The target is a putative archaeal ribosomal RNA large subunit methyltransferase H: MIKIAALGKIRDPHIKAVFEEYVKRLKTSIARVEIETVKDGKRLLKRLKKEDLVVVLDREGSCLSSVELAGFIREHMLTRDILFIIGGPEGLDEDLLKRADHRLSLSKMTFTSQMTCLILIEQLYRAFTIIKGGSYHR

The starting binder is a nanobody: QVQLVETGGGLVQPGGSLKLSCAASGSTFRIGLAGWYRQAPGKQRELVATMFIDGSTYSEDSVKGRFTISRDNAKNTVYLQMNSLKPEDTAVYYCNARFEDPDGRPYWGQGTQVTVSS

A model of the two together, with the target as the first chain:
């Protein structure tokens, strides 16, 4: 199962529409996807399961290629729930960073949290097309 | 009680074939996401093949072209067809599956031994 927890809402209707299109593609053919907006990292931390594979999105994290992200997903998706955490305007709680199993960077550039959500969901879709040998990834 | 039971393992000569079965019991839900893993002595368990929710499949590079995952929804069973077997394919083979229930938690079978030897 793929879980996405965002500490901010997607408010732009155009970003939200494209995000939901990628979510639909993932849910109908590839894997379960749960998306959640959370108010703060302390509440999120209390709800994490031991078996959750926690990946925080952090500019200081490891910057993976799309092929490397696909490999990471393929390695874990059957046996673990992979939880991606996207920080809000207030950043990520220190205890949440300590709980993280991986710190991932989408880019050295800074994006808004709603753009980060959109980029992540597109890269997750791309990762599954790489795993399945589809033509989306070139 | 939900269970996954692997069958079809055994001793086979190099170049031979086996078909493993992973039968689900105790669930009213269909198998959704499923995969086969193997663990050789002294090594970590590794993924060999995946079946996605839409029925599409992926075989890992080490077994691509030789191993094929498939399913029979009427029997709620997932298969691994293993062809052109090599001594390095010797391992315990495990089924892992998630059902199409709201929880979607993963279940493991207990494993079946495959030995490829002259």
């Amino acid at each position: 199962m793929i879980k996405i927890a965002a500490l901010g809402k997607i408010r732009d209707p155009h970003i939200k529409a494209v995000f939901e299109e990628y979510v639909k593609r993932l849910k109908t053919s590839i894997a379960r996807v749960e998306i959640e907006t959370v108010k703060d990292g302390k509440r999120l931390l209390k709800r994490l399961k031991k078996e959750d594979l926690v990946v925080v999105l952090d500019r200081e994290g490891s910057c993976l290629s799309s092929v490397e992200l696909a490999g990471f997903i393929r390695e874990h998706m059957l046996t673990r729930d992979i939880l991606f955490i996207i920080g809000g305007p207030e950043g990520l709680d220190e205890d949440l960073l300590k709980r993280a199993d991986h710190r991932l960077s989408l880019s050295k550039m800074t994006f808004t949290s709603q753009m980060t959500c959109l980029i992540l969901i597109e890269q997750l879709y791309r990762a599954f097309t790489i795993i399945k040998g589809g033509s989306y990834h070139r | 009680q939900v269970q996954l039971v692997e069958t079809g393992g055994g001793l086979v000569q190099p170049g031979g074939s086996l078909k493993l079965s992973c039968a689900a019991s105790g669930s009213t839900f269909r198998i959704g996401l499923a995969g086969w893993y193997r663990q050789a002595p002294g090594k970590q368990r590794e993924l060999v093949a995946t079946m996605f929710i839409d029925g599409s499949t992926y075989s890992e590079d080490s077994v691509k072209g030789r191993f094929t995952i498939s399913r029979d929804n009427a029997k709620n069973t997932v298969y691994l067809q293993m062809n052109s077997l090599k001594p390095e394919d010797t391992a315990v083979y495990y089924c892992n599956a998630r059902f199409e229930d709201p929880d979607g938690r993963p279940y493991w079978g207990q494993g079946t031994q495959v030995t490829v030897s002259s």

The site includes helical target residues Arg74, Met77, Leu78, Thr79, Ile131 and Lys132, loop residues Arg80 and Asp81, and the stretch from Lys27 to Arg32. Numbering is sequential along each chain, not by an antibody scheme. All structures and outcomes here are computed predictions, unverified by measurement. Each mutant is built from the current lead, initially the starting nanobody.

Is the effect of changing binder Asp54 to Gln and Asp101 to Trp positive, negative or null? Asp54 forms a salt bridge with target Lys132 and a backbone hydrogen bond with Ser29, while the backbone of Asp101 bonds to target Arg32. The predicted effect is strongly negative. The model cannot place this mutant reliably. Losing the salt bridge may contribute, but neither replacement is tested alone.

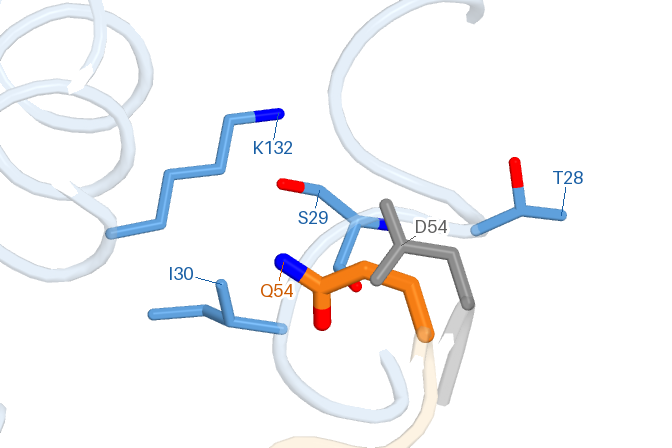
Binder Asp54 (gray) to Gln (orange), with target Ser29 and Lys132 (blue). Dashes in these pictures mark polar contacts in a single prediction; only those that persist from model to model count as bonds in the text.

What happens to binding when binder Ile53, which rests against target Ile30 and Ala31, changes to Lys? It is predicted to stay put, and the current lead stands. Lysine still touches Ile30 and hydrogen-bonds to the backbone of target Lys27, perhaps offsetting the lost Ala31 contact.

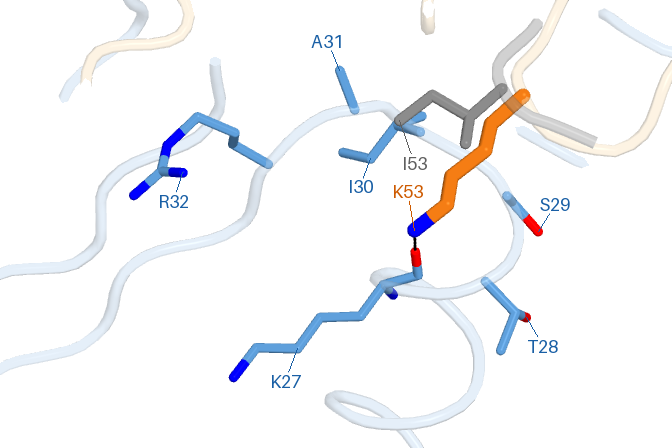
Binder Ile53 to Lys, with target Lys27, Ile30 and Ala31.

Does binding survive Arg98 to Gly intact? This arginine in the binder's CDR3 loop hydrogen-bonds to the backbone of target Met77, Leu78 and Arg80 and forms a salt bridge with Asp81. No, predicted binding weakens sharply. No dependable docking emerges, plausibly because glycine has no side chain to supply those bonds.

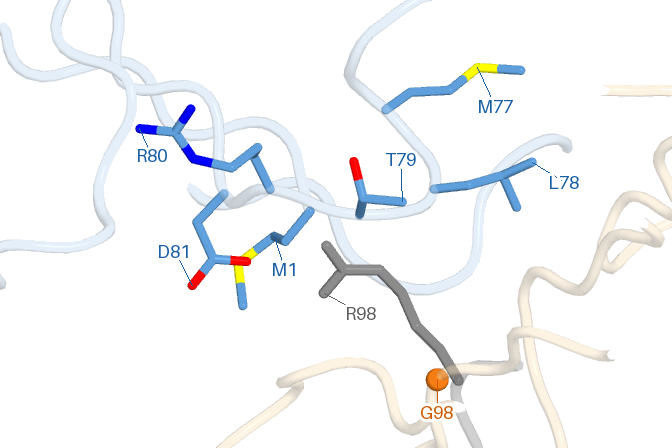
Binder Arg98 to Gly, with target Met77 through Asp81.

Would a mutant with Gly35 to Asp and Tyr58 to Glu be expected to bind less well than the current lead? Binder Gly35 grazes target Leu78, and binder Tyr58 lies against target Arg74. Yes, far less well, by prediction. Its placement is uncertain, so contacts cannot explain the result. Burying a charge beside leucine could be costly, as could losing the aromatic ring.

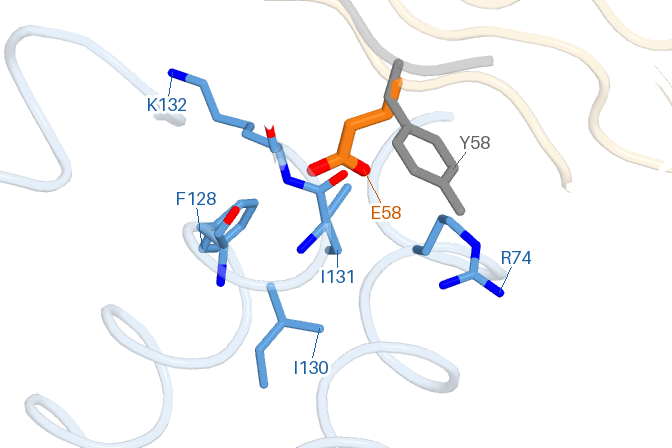
Binder Tyr58 to Glu, overlaid on the earlier design's pose, with target Arg74 and Ile131.

Can you change binder Asn96 to Leu without worrying about losing binding? This CDR3 asparagine only brushes target Leu78 and Thr79. Yes, binding is expected to improve. Leucine settles against both, although binder Leu33 loses its Leu78 contact. A nonpolar side chain probably suits the target's leucine and threonine methyl group better than an amide does. This mutant becomes the current lead.

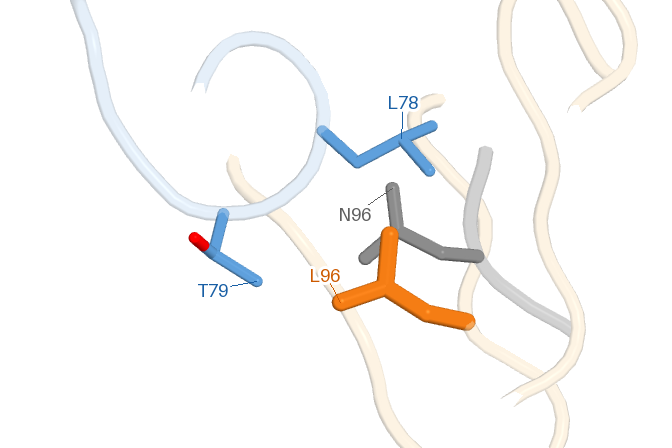
Binder Asn96 to Leu, with target Leu78 and Thr79.

Which is predicted to bind more tightly, the current lead or its Gly104 to Asn mutant? Binder Gly104, in CDR3, hardly reaches target Arg32. The prediction favors the mutant. Asparagine meets target Met1 and Arg32, and binder Leu33 regains target Leu78. The added side chain seems to cover surface that glycine leaves bare. Asn104 joins Leu96 in the current lead.

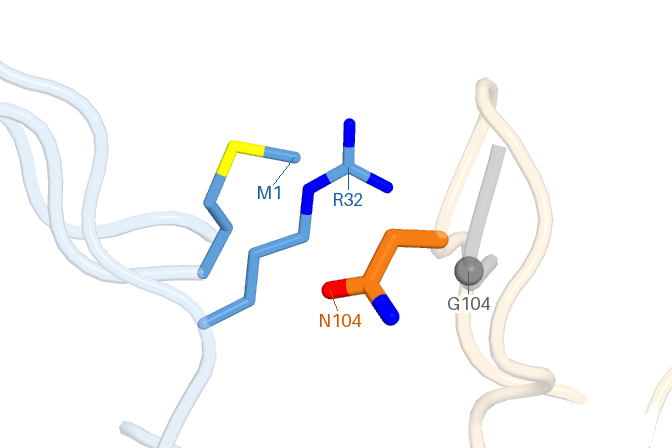
Binder Gly104 to Asn, with target Met1 and Arg32.

In this new background, is the effect of binder Ile53 to Lys positive, negative or null? Ile53 now touches target Ser29, Ile30 and Ala31, with a backbone hydrogen bond to Ile30. The predicted effect is null, so isoleucine stays. Lysine again reaches the backbone of target Lys27, while the backbone bonds of binder residues 53 and 54 shift to target Ser29 and Thr28, respectively. The CDR2 loop apparently trades contacts for others of similar worth.

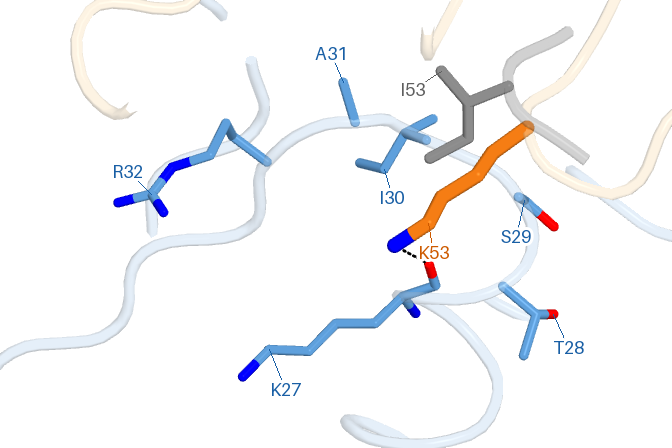
Binder Ile53 to Lys, with target Lys27 through Arg32.

What happens to binding with Arg98 to Ile and Asn104 to Trp? Binder Arg98 holds the target backbone and Asp81, while binder Asn104 touches target Met1 and Arg32. Predicted binding falls steeply. Tryptophan keeps the asparagine's partners, but isoleucine merely leans on target Leu78. The lost polar bonds are the likelier cause, given the result for Arg98 to Gly, though tryptophan may contribute.

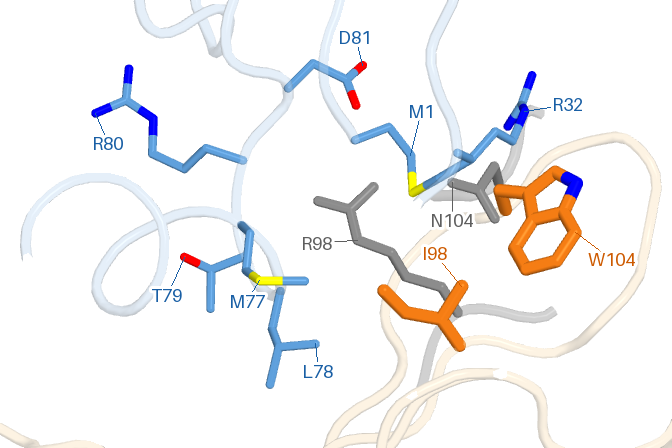
Binder Arg98 to Ile and Asn104 to Trp, with target Met1, Arg32, Leu78 and Asp81.

Does binding survive Phe52 to Lys intact? This ring in the binder's CDR2 sits among target Ile30, Met77, Ile131 and Lys132. No, it weakens greatly in the prediction. The model finds no convincing arrangement for the complex. A positive charge probably fits poorly among nonpolar side chains and beside another lysine.

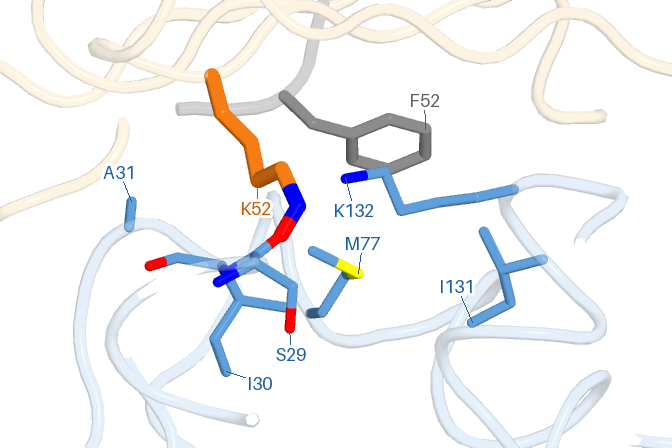
Binder Phe52 to Lys, with target Ile30, Met77, Ile131 and Lys132.

Would a mutant with Thr50 to Ile and Tyr58 to Trp be expected to bind less well than the current lead? In the binder's CDR2, Thr50 touches target Leu78 and Tyr58 touches target Arg74. No, it is predicted to bind better. Both contacts persist, while Ile50 adds target Met77 and Trp58 adds target Ile131. Nearby, binder Leu47 gains target Arg74 and binder Phe52 gains target Phe128. Broader nonpolar coverage is the likely reason, though the credit cannot be divided. Both replacements enter the current lead.

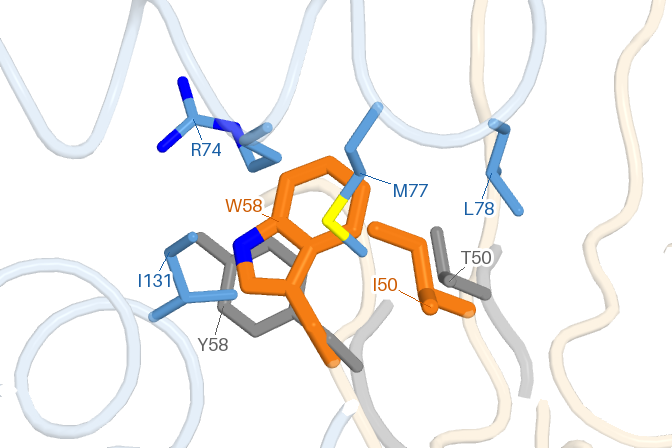
Binder Thr50 to Ile and Tyr58 to Trp, with target Arg74, Met77, Leu78 and Ile131.

Can you change Leu33 to Gly and Arg98 to Thr without losing binding? Binder Leu33, in CDR1, contacts target Ile30, Met77 and Leu78, and binder Arg98 bonds to the target backbone and Asp81. No, binding is expected to drop a long way. Both new residues only skim target Leu78, and binder Tyr37 loses touch with it. The shorter residues presumably give up packing and polar bonds together.

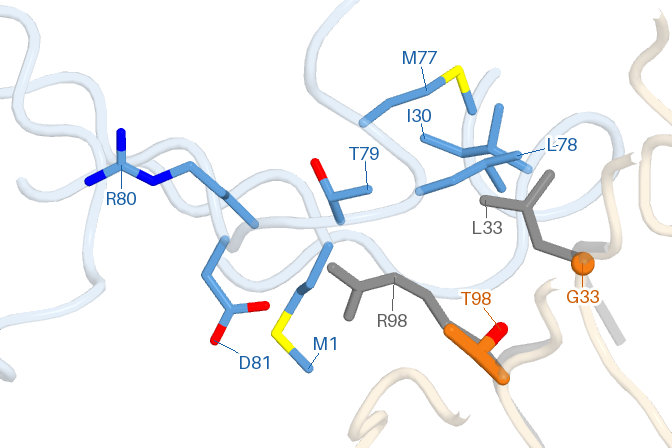
Binder Leu33 to Gly and Arg98 to Thr, with target Ile30, Met77, Leu78 and Asp81.

Which is predicted to bind more tightly, the current lead or a mutant with Ile50 to Trp and Ser56 to Lys? Binder Ile50 lies against target Met77 and Leu78, and binder Ser56 against target Lys132. The current lead comes out ahead, by a wide predicted margin. Tryptophan additionally reaches target Arg74, Phe128 and Ile131, but binder Leu47 loses Arg74 and binder Phe52 loses Met77. The large ring may crowd its neighbors, or Lys56 may repel target Lys132, which it touches.

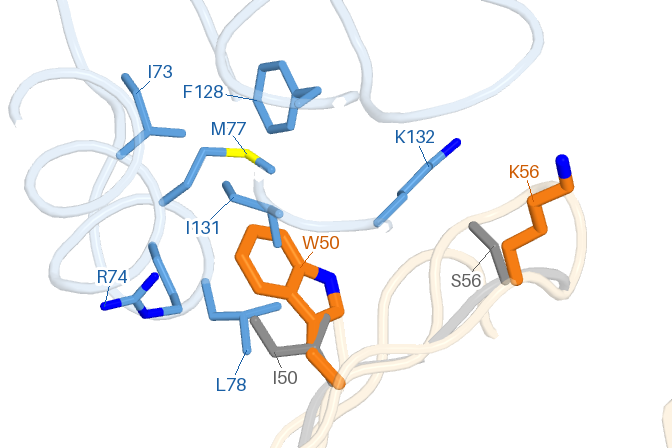
Binder Ile50 to Trp and Ser56 to Lys, with target Arg74, Met77, Phe128 and Lys132.

Is the effect of binder Ile53 to Val and Pro102 to Asp positive, negative or null? Ile53 lines target Ser29 through Ala31, bonding backbone to backbone with Ser29, and the backbone of Pro102 bonds to target Arg32. The computed effect is null, and neither replacement is kept. Valine retains those contacts and adds target Thr28, while aspartate preserves the bond to Arg32. Backbone bonds can outlast a change of side chain, which may explain the tolerance.

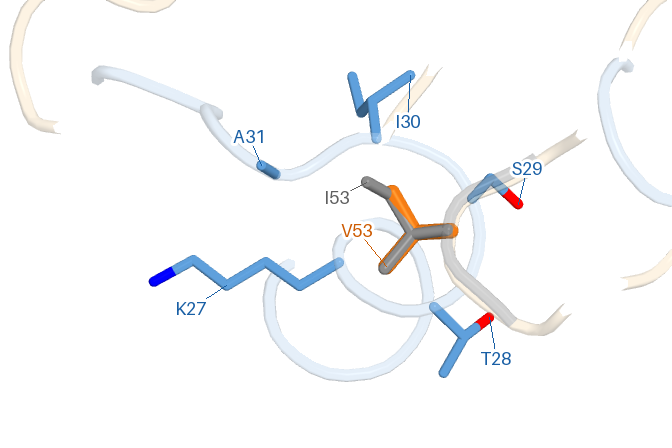
Binder Ile53 to Val, with target Thr28 through Ala31.

What happens to binding when binder Leu33, touching target Ile30, Met77 and Leu78, changes to Val? It is expected to hold steady, and leucine stays. Valine keeps only Leu78, and binder Arg98 loses its bond to target Met77. The contacts do not explain why these losses cost so little.

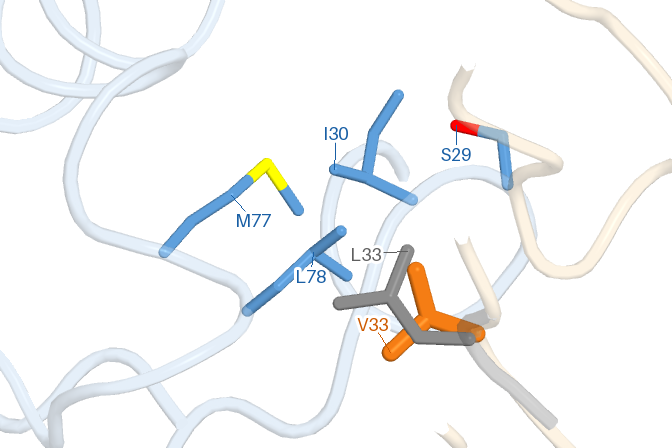
Binder Leu33 to Val, with target Ile30, Met77 and Leu78.

Does binding survive Arg98 to Glu intact? The binder's arginine still bonds to target Asp81 and the backbone of Met77, Leu78 and Arg80. No, it is predicted to weaken. Glutamate instead forms a salt bridge with target Arg32, and binder Leu96 loses target Thr79. The new bridge probably cannot make up for arginine's network, which no replacement tried here reproduces.

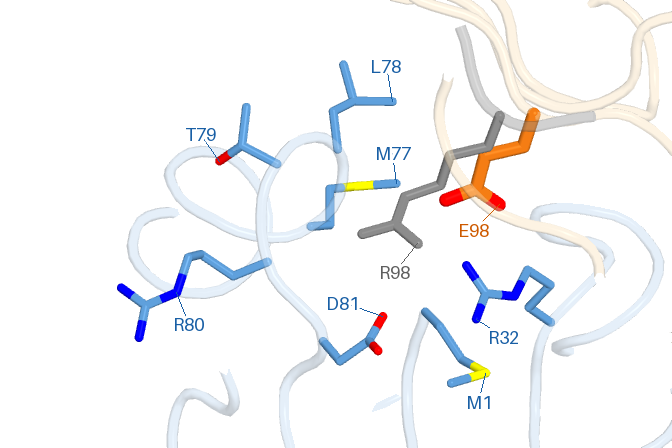
Binder Arg98 to Glu, with target Arg32 and Met77 through Asp81.

The best design overall carries Thr50 to Ile, Tyr58 to Trp, Asn96 to Leu and Gly104 to Asn, and is predicted to bind far better than the start: QVQLVETGGGLVQPGGSLKLSCAASGSTFRIGLAGWYRQAPGKQRELVAIMFIDGSTWSEDSVKGRFTISRDNAKNTVYLQMNSLKPEDTAVYYCLARFEDPDNRPYWGQGTQVTVSS

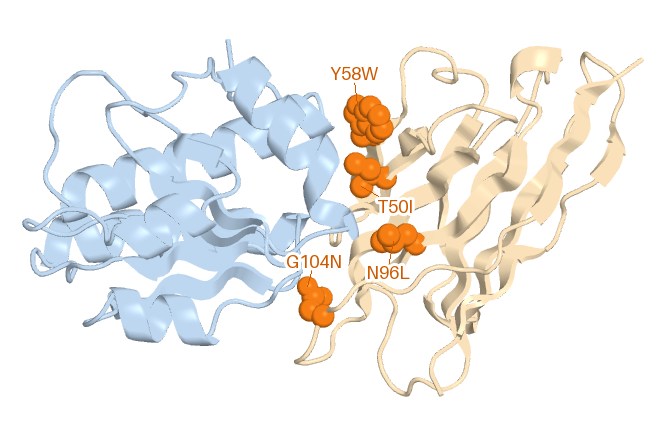
The final complex, with the target pale blue, the binder pale orange and the side chains that differ from the start as orange spheres.

The predictions favor a binder anchored by Arg98, which engages the target backbone and Asp81, and by an aromatic Phe52 against target Met77, Phe128 and Ile131. Around these they favor medium nonpolar side chains near target Leu78: Leu96, and Ile50 in combination with the larger Trp58 beside target Arg74. Binder position 104 does better with asparagine than glycine next to target Arg32. Binder Asp54 keeps its salt bridge to target Lys132, though its worth is not isolated.

Binder positions 53 and 102 appear tolerant, and position 33 accepts valine. The predictions argue against replacing Arg98 or putting lysine at 52. Less certainly, because these replacements come in pairs, they disfavor acids at 35 and 58, Gln54 with Trp101, and a bulky Trp50 with Lys56.